# Mutations at the interface of a minibinder and a bacterial cyclase

The target was a cyclase from an Acidimicrobiaceae bacterium.

Target sequence: MVQRATQSIVVAAAPSAVYSVVVDFDRYCDWVSDLKRIEVIERDDDGRALEVAFRAAAFGRSTKYALRYDYSQAPESLSWHQTWGDVTETMNGSYRFTGSLEVTTIVTYDLEVALAVPVPQFIQARASSRIQRHALVELKTRVEALS

Starting minibinder sequence: NSSDEVMEELMKESEPIIEKIVSDEEKYEKIMDNVFLFLIVLRPAFFPLYYLAKYLNGVKDDN

Predicted starting complex, target first:
């Protein structure tokens, strides 16, 4: 079963500033709280991170995966696909940055995840629904606090 | 921590469901481990936009 999410937020920063944070992989552990380790495995000829390994961890357990980045639509969009994962078969996605007046950005995040290990479908659906609803409630709360 | 509470609730809810589906204790433990690893992947996979907004808005006054 493939789990998909598309979410958008408005950020009070220019598109270039948002893009710069998204591609600063060395700082990811500072703002993605469940990511514990980041390693750039390969860089392109321009020095941009082409393949990056991640370790996500909670409650003393961890899982690892690697993503390969596609900069062909940069800096307006950045996409990736999974090259390897211990529990995931697919972890593909994209960021899209739509600017208005160089002071705000609509950030659209698309994600597709599929497991490589057996989990009962009912549990997959319930966990995805519960976590997605929780993320949307937190996003709504954050957006309303900014206004 | 409300995100950790959601994970704990999901694990607790999964136990009786998996127990009814799987009679073999070794398979039960393996599937429970897979559920746990799934939740560990799922959280950062669906929350990054929230974290990105929090980081950028929290840093903007320093810049």

All structures and binding effects were computed rather than measured, and may be mistaken.

## 1. Positions 39 and 57

The first mutant carried phenylalanine in place of binder Leu39 and histidine in place of Asn57. It was predicted to bind more weakly than the starting design, which remained the incumbent. Leu39 had only grazed target Ala127 and Ile131, and Asn57 target Arg142 and Leu146. These marginal contacts did not explain the loss, and the mutant could not be placed reliably.

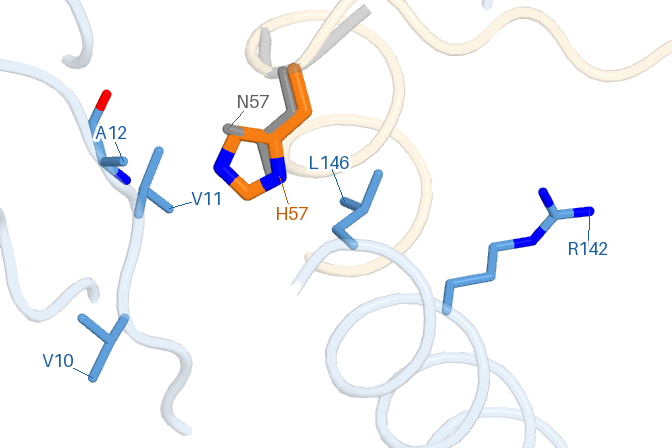
Histidine in place of Asn57 near target Arg142 and Leu146, with the old side chain gray, the new one orange and target residues blue. Here and below, any dashes link polar atoms that lie close in one sampled model; the description keeps to bonds found in a majority of the models.

## 2. Positions 9 and 14

With leucine in place of Glu9 and glycine in place of Ser14, predicted binding was reduced. Both lay in the binder's first helix, where Glu9 had formed a salt bridge with target Arg130 and Ser14 had rested against target Ile123. No dependable pose emerged, but leucine cannot pair with a charge, and flexible glycine may have loosened the helix.

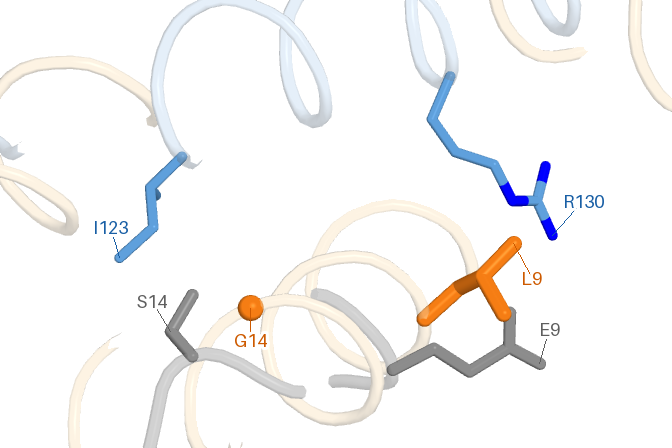
Leucine in place of Glu9 and glycine in place of Ser14, overlaid on the incumbent's pose beside target Ile123 and Arg130.

## 3. Positions 9 and 49

Carrying arginine in place of Glu9 and valine in place of Leu49, the modelled complex appeared far less stable than the incumbent's. Leu49, in the second helix, had lain across target strand residues Gln7, Ser8, Ile9, Val107 and Tyr109. Although the new geometry was uncertain, valine plausibly fell short of this surface, while arginine would have faced a like charge in target Arg130.

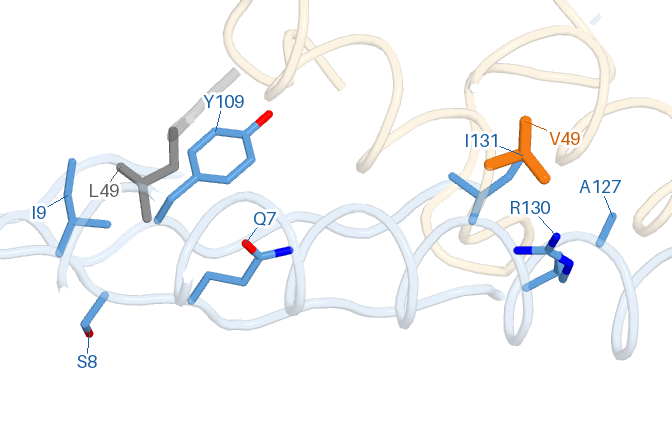
Valine in place of Leu49, overlaid on the incumbent's pose beside target Gln7, Ser8, Ile9 and Tyr109.

## 4. Positions 37 and 41

Phenylalanine in place of Leu37, with proline in place of Val41, was predicted to reduce affinity greatly. Leu37 had contacted target Arg61 and Val87, and Val41 target Thr63, Thr88 and Met91. Proline lacks the amide hydrogen that a helix needs, so distortion of the second helix was a likely cause, though no trustworthy pose confirmed it.

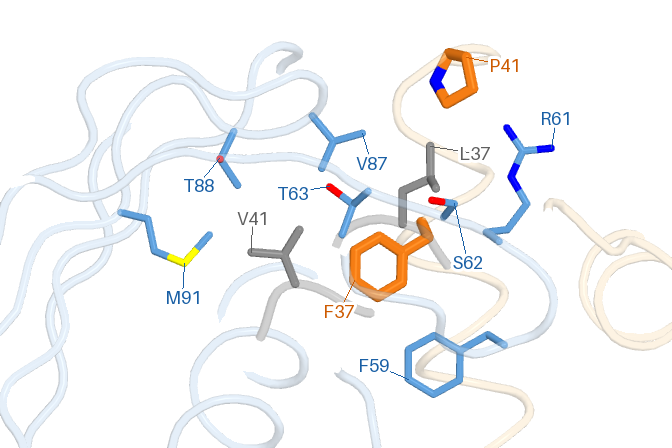
Phenylalanine in place of Leu37 and proline in place of Val41, with target Arg61, Thr63, Val87, Thr88 and Met91.

## 5. Positions 8 and 42

Lysine in place of Glu8 and tyrosine in place of Leu42 gave a large predicted impairment. Glu8 had merely brushed target Phe59, whereas Leu42 had sat against Ala127 and Ile131 on a target helix. That nonpolar patch may not have accommodated a bulky ring bearing a hydroxyl, although the mutant's placement was unresolved.

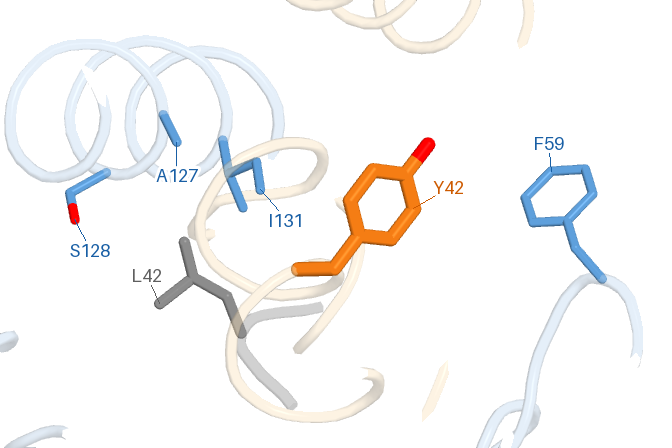
Tyrosine in place of Leu42, overlaid on the incumbent's pose beside target Ala127, Ser128 and Ile131.

## 6. Positions 14 and 49

When glycine in place of Ser14 and arginine in place of Leu49 were modelled, the complex was strongly destabilized. No reliable arrangement was found, but arginine would have brought a charge against target Ile9, Val107 and Tyr109. Both this mutant and the third had lost Leu49, suggesting that leucine suited the site, though glycine may also have weakened the first helix.

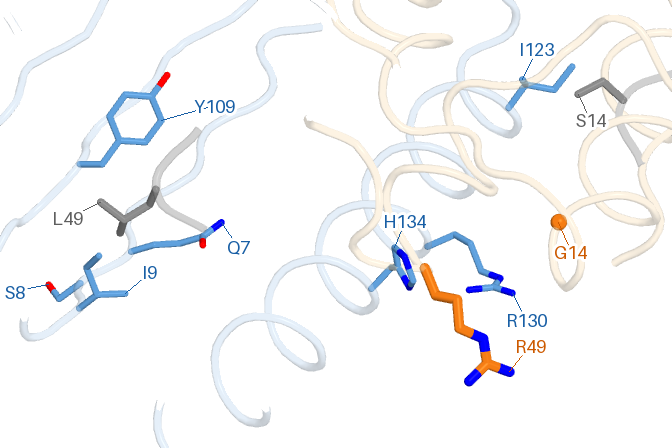
Arginine in place of Leu49 and glycine in place of Ser14, overlaid on the incumbent's pose with target Ile9, Tyr109 and Ile123.

## 7. Positions 8 and 43

Methionine in place of Glu8 was evaluated with lysine in place of Arg43. This mutant was predicted to bind about as strongly as the incumbent and was not retained. Lys43 kept the salt bridge to target Asp34, suggesting that either positive side chain could serve. Met8 settled against target Phe59 and binder Leu49 reached target Tyr95, without evident benefit.

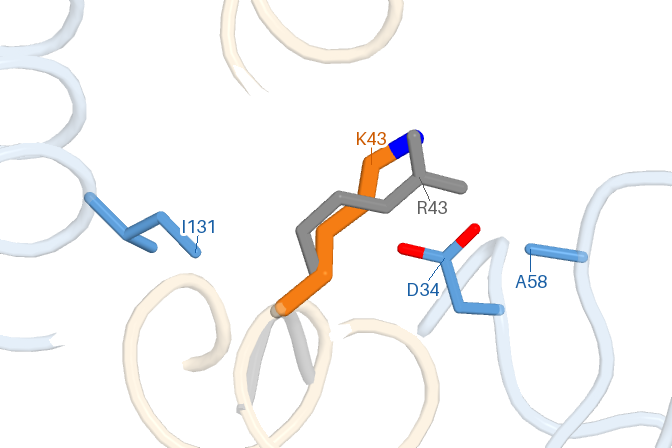
Lysine in place of Arg43, with target Asp34, Ala58 and Ile131.

## 8. Positions 9 and 10

With aspartate in place of Glu9 and asparagine in place of Leu10, predicted binding fell sharply. Leu10 had nestled among target Arg126, Ala127, Arg130 and Ile131. The new contacts could not be established, but polar asparagine probably replaced this hydrophobic packing poorly, and the shorter aspartate may have struggled to reach target Arg130.

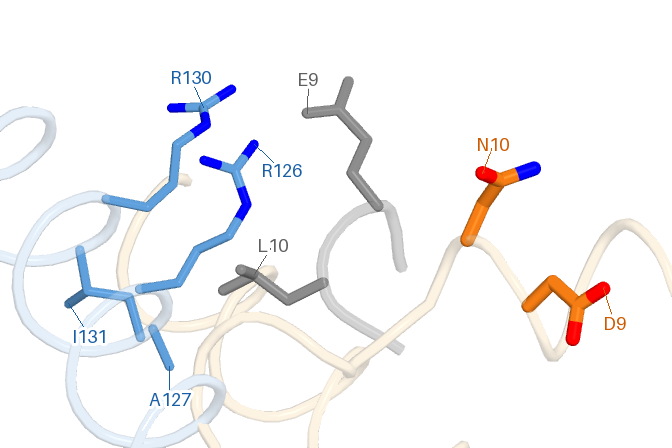
Asparagine in place of Leu10 and aspartate in place of Glu9, overlaid on the incumbent's pose beside target Arg126, Ala127, Arg130 and Ile131.

## 9. Positions 42 and 45

With alanine in place of Leu42 and glycine in place of Ala45, the computed complex appeared much less stable. Its pose was doubtful, but alanine presumably left target Ala127 and Ile131 poorly covered. Ala45 had hydrogen-bonded to target Tyr109 through its backbone, which glycine could also do, so any cost there more likely came from flexibility.

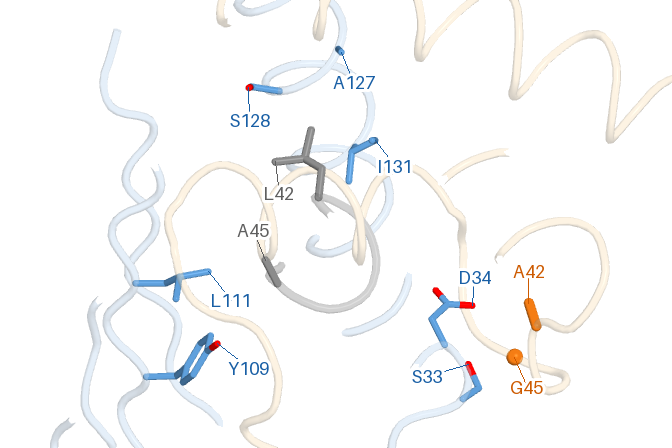
Alanine in place of Leu42 and glycine in place of Ala45, overlaid on the incumbent's pose with target Tyr109, Ala127 and Ile131.

## 10. Positions 44 and 51

Methionine in place of Pro44, with glutamine in place of Tyr51, was predicted to enhance affinity greatly, and this mutant became the incumbent. Pro44 had touched only target Asp34, while Met44 also reached target Val32, Leu35 and Ala56. Gln51 preserved tyrosine's contacts with target Trp31 and Val32 and its hydrogen bond to target Ser33. The long, flexible methionine seemed to fill unused nonpolar space, but neither mutation was tested alone.

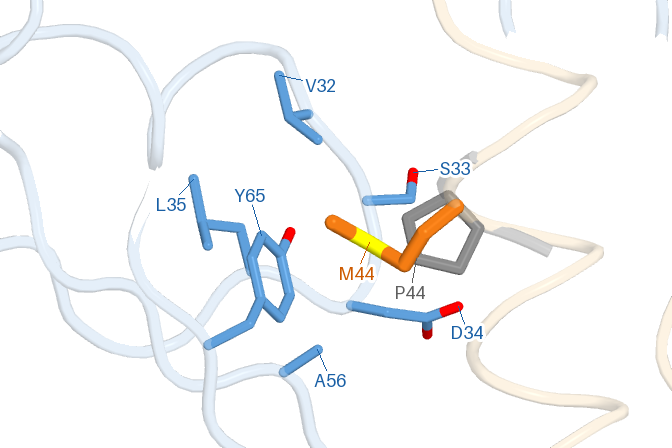
Methionine in place of Pro44, with target Val32, Asp34, Leu35 and Ala56.

## 11. Positions 6 and 54

Leucine in place of Val6 and arginine in place of Lys54 made little predicted difference, and the incumbent stood. Leu6 added target Ile131 to valine's contacts with target Arg130 and His134. Arg54, like the lysine, lay against target Arg142, with the two positive charges now close. Extra packing and repulsion may have cancelled, or neither may have mattered much.

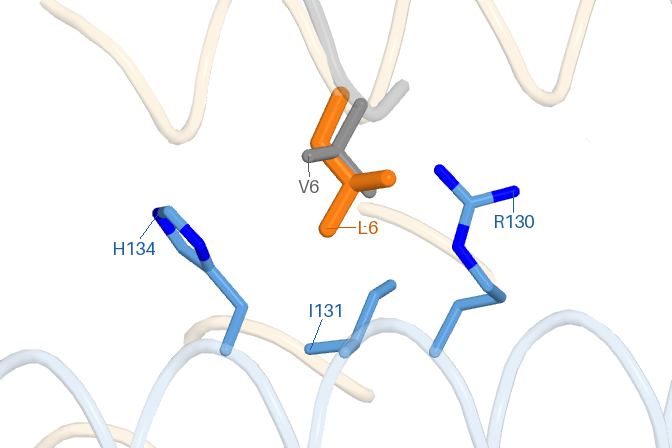
Leucine in place of Val6, with target Arg130, Ile131 and His134.

## 12. Positions 9 and 55

When lysine in place of Glu9 and methionine in place of Tyr55 were modelled, the complex was destabilized. Glu9 had formed salt bridges with target Arg126 and Arg130, whereas Lys9 scarcely reached the latter. Met55 maintained tyrosine's contacts with target Val21 and Trp31. Charge reversal was therefore the likelier cause, consistent with the earlier mutants that had lost Glu9.

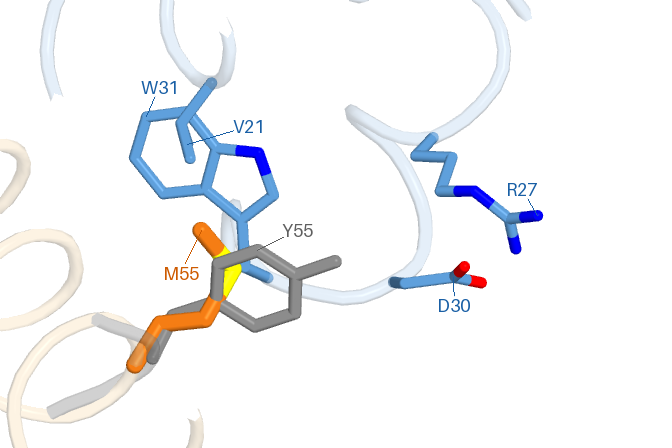
Methionine in place of Tyr55, with target Val21, Arg27, Asp30 and Trp31.

## 13. Positions 36 and 60

Lysine in place of Phe36 was evaluated with tyrosine in place of Lys60. This mutant was predicted to bind more strongly and became the incumbent. Tyr60 rested on target Ala13, where lysine had made no lasting contact. Lys36 stayed against target Arg61 but gave up target Phe59, which binder Met11 now touched. The added aromatic contact may have helped, although the two mutations' shares could not be separated.

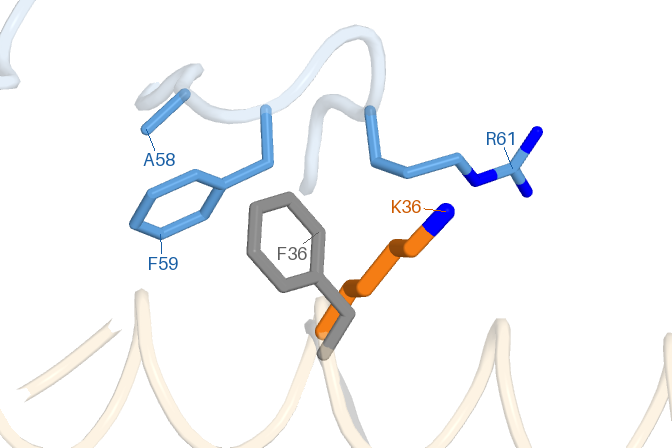
Lysine in place of Phe36, with target Ala58, Phe59 and Arg61.

## 14. Positions 3 and 54

With asparagine in place of Ser3 and arginine in place of Lys54, predicted binding was greatly reduced. Asn3 hydrogen-bonded to target His134, as the serine's backbone had, but Arg54 lost target Arg142. The binder shifted, breaking the contact of Met44 with target Val32 and the backbone hydrogen bond of Phe46 to target Gln7. Arg54 had been tolerated in the eleventh mutant, so its effect may have depended on context, or Asn3 may have contributed.

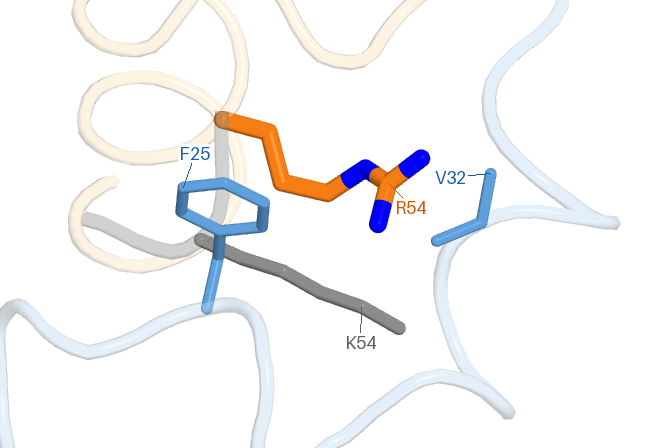
Arginine in place of Lys54, with the incumbent laid onto the new pose and target Phe25 and Val32 drawn.

## 15. Positions 18 and 46

Carrying valine in place of Ile18 and isoleucine in place of Phe46, the modelled complex appeared less stable. Val18 nearly lost contact with target Ile123. Ile46 kept target Ile131 and Gln132 but relinquished target Ala5, Leu111 and Ser128, along with the backbone hydrogen bond to target Gln7. Both smaller side chains probably left hydrophobic space unfilled.

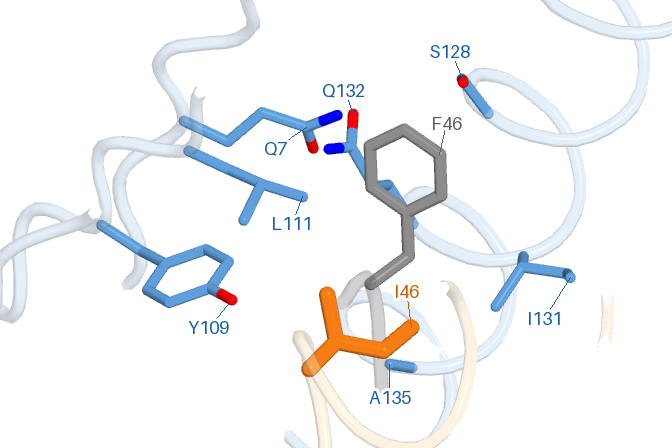
Isoleucine in place of Phe46, with target Gln7, Leu111, Ser128, Ile131 and Gln132.

## 16. Positions 47 and 51

Asparagine in place of Phe47, with tyrosine restored in place of Gln51, was predicted to reduce affinity. Phe47 had covered target Ile131, His134 and Ala135, of which Asn47 reached only the last. Tyr51 touched target Trp31, Val32 and Ser33 but lacked glutamine's hydrogen bond. Lost packing, the lost bond or both could have been responsible.

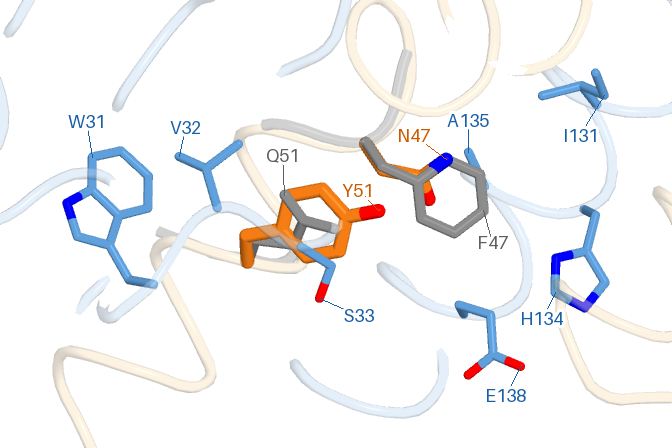
Tyrosine in place of Gln51 and asparagine in place of Phe47, with target Trp31, Ser33, Ile131, His134 and Ala135.

## The best design and the target's preferences

The best design was the thirteenth mutant, predicted to bind far more strongly than the start. It carried lysine in place of Phe36, methionine in place of Pro44, glutamine in place of Tyr51 and tyrosine in place of Lys60.

Final sequence: NSSDEVMEELMKESEPIIEKIVSDEEKYEKIMDNVKLFLIVLRMAFFPLYQLAKYLNGVYDDN

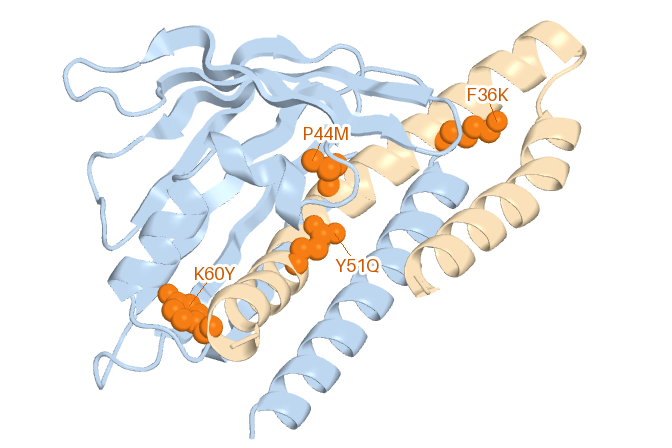
The final complex, with the target pale blue, the binder pale orange and side chains that differ from the start as orange spheres.

Because mutations came in pairs, preferences at single positions remained inferences. The predictions favored well-fitted hydrophobic side chains along the binder's second helix: Leu42 and Phe47 against the target helix around Ile131, Phe46 spanning that helix and the neighboring strands, and Leu49 on target Ile9 and Tyr109. They rewarded a long nonpolar Met44 near target Leu35 together with a hydrogen-bonding Gln51, and an aromatic Tyr60 together with Lys36.

On the first helix, they favored hydrophobic Leu10 and Ile18, with acidic Glu9 facing target Arg130. Either arginine or lysine served at binder position 43, opposite target Asp34. The predictions disfavored mutants that shrank the hydrophobic anchors or made them polar, put tyrosine at position 42, replaced Glu9, or introduced glycine or proline into the helices.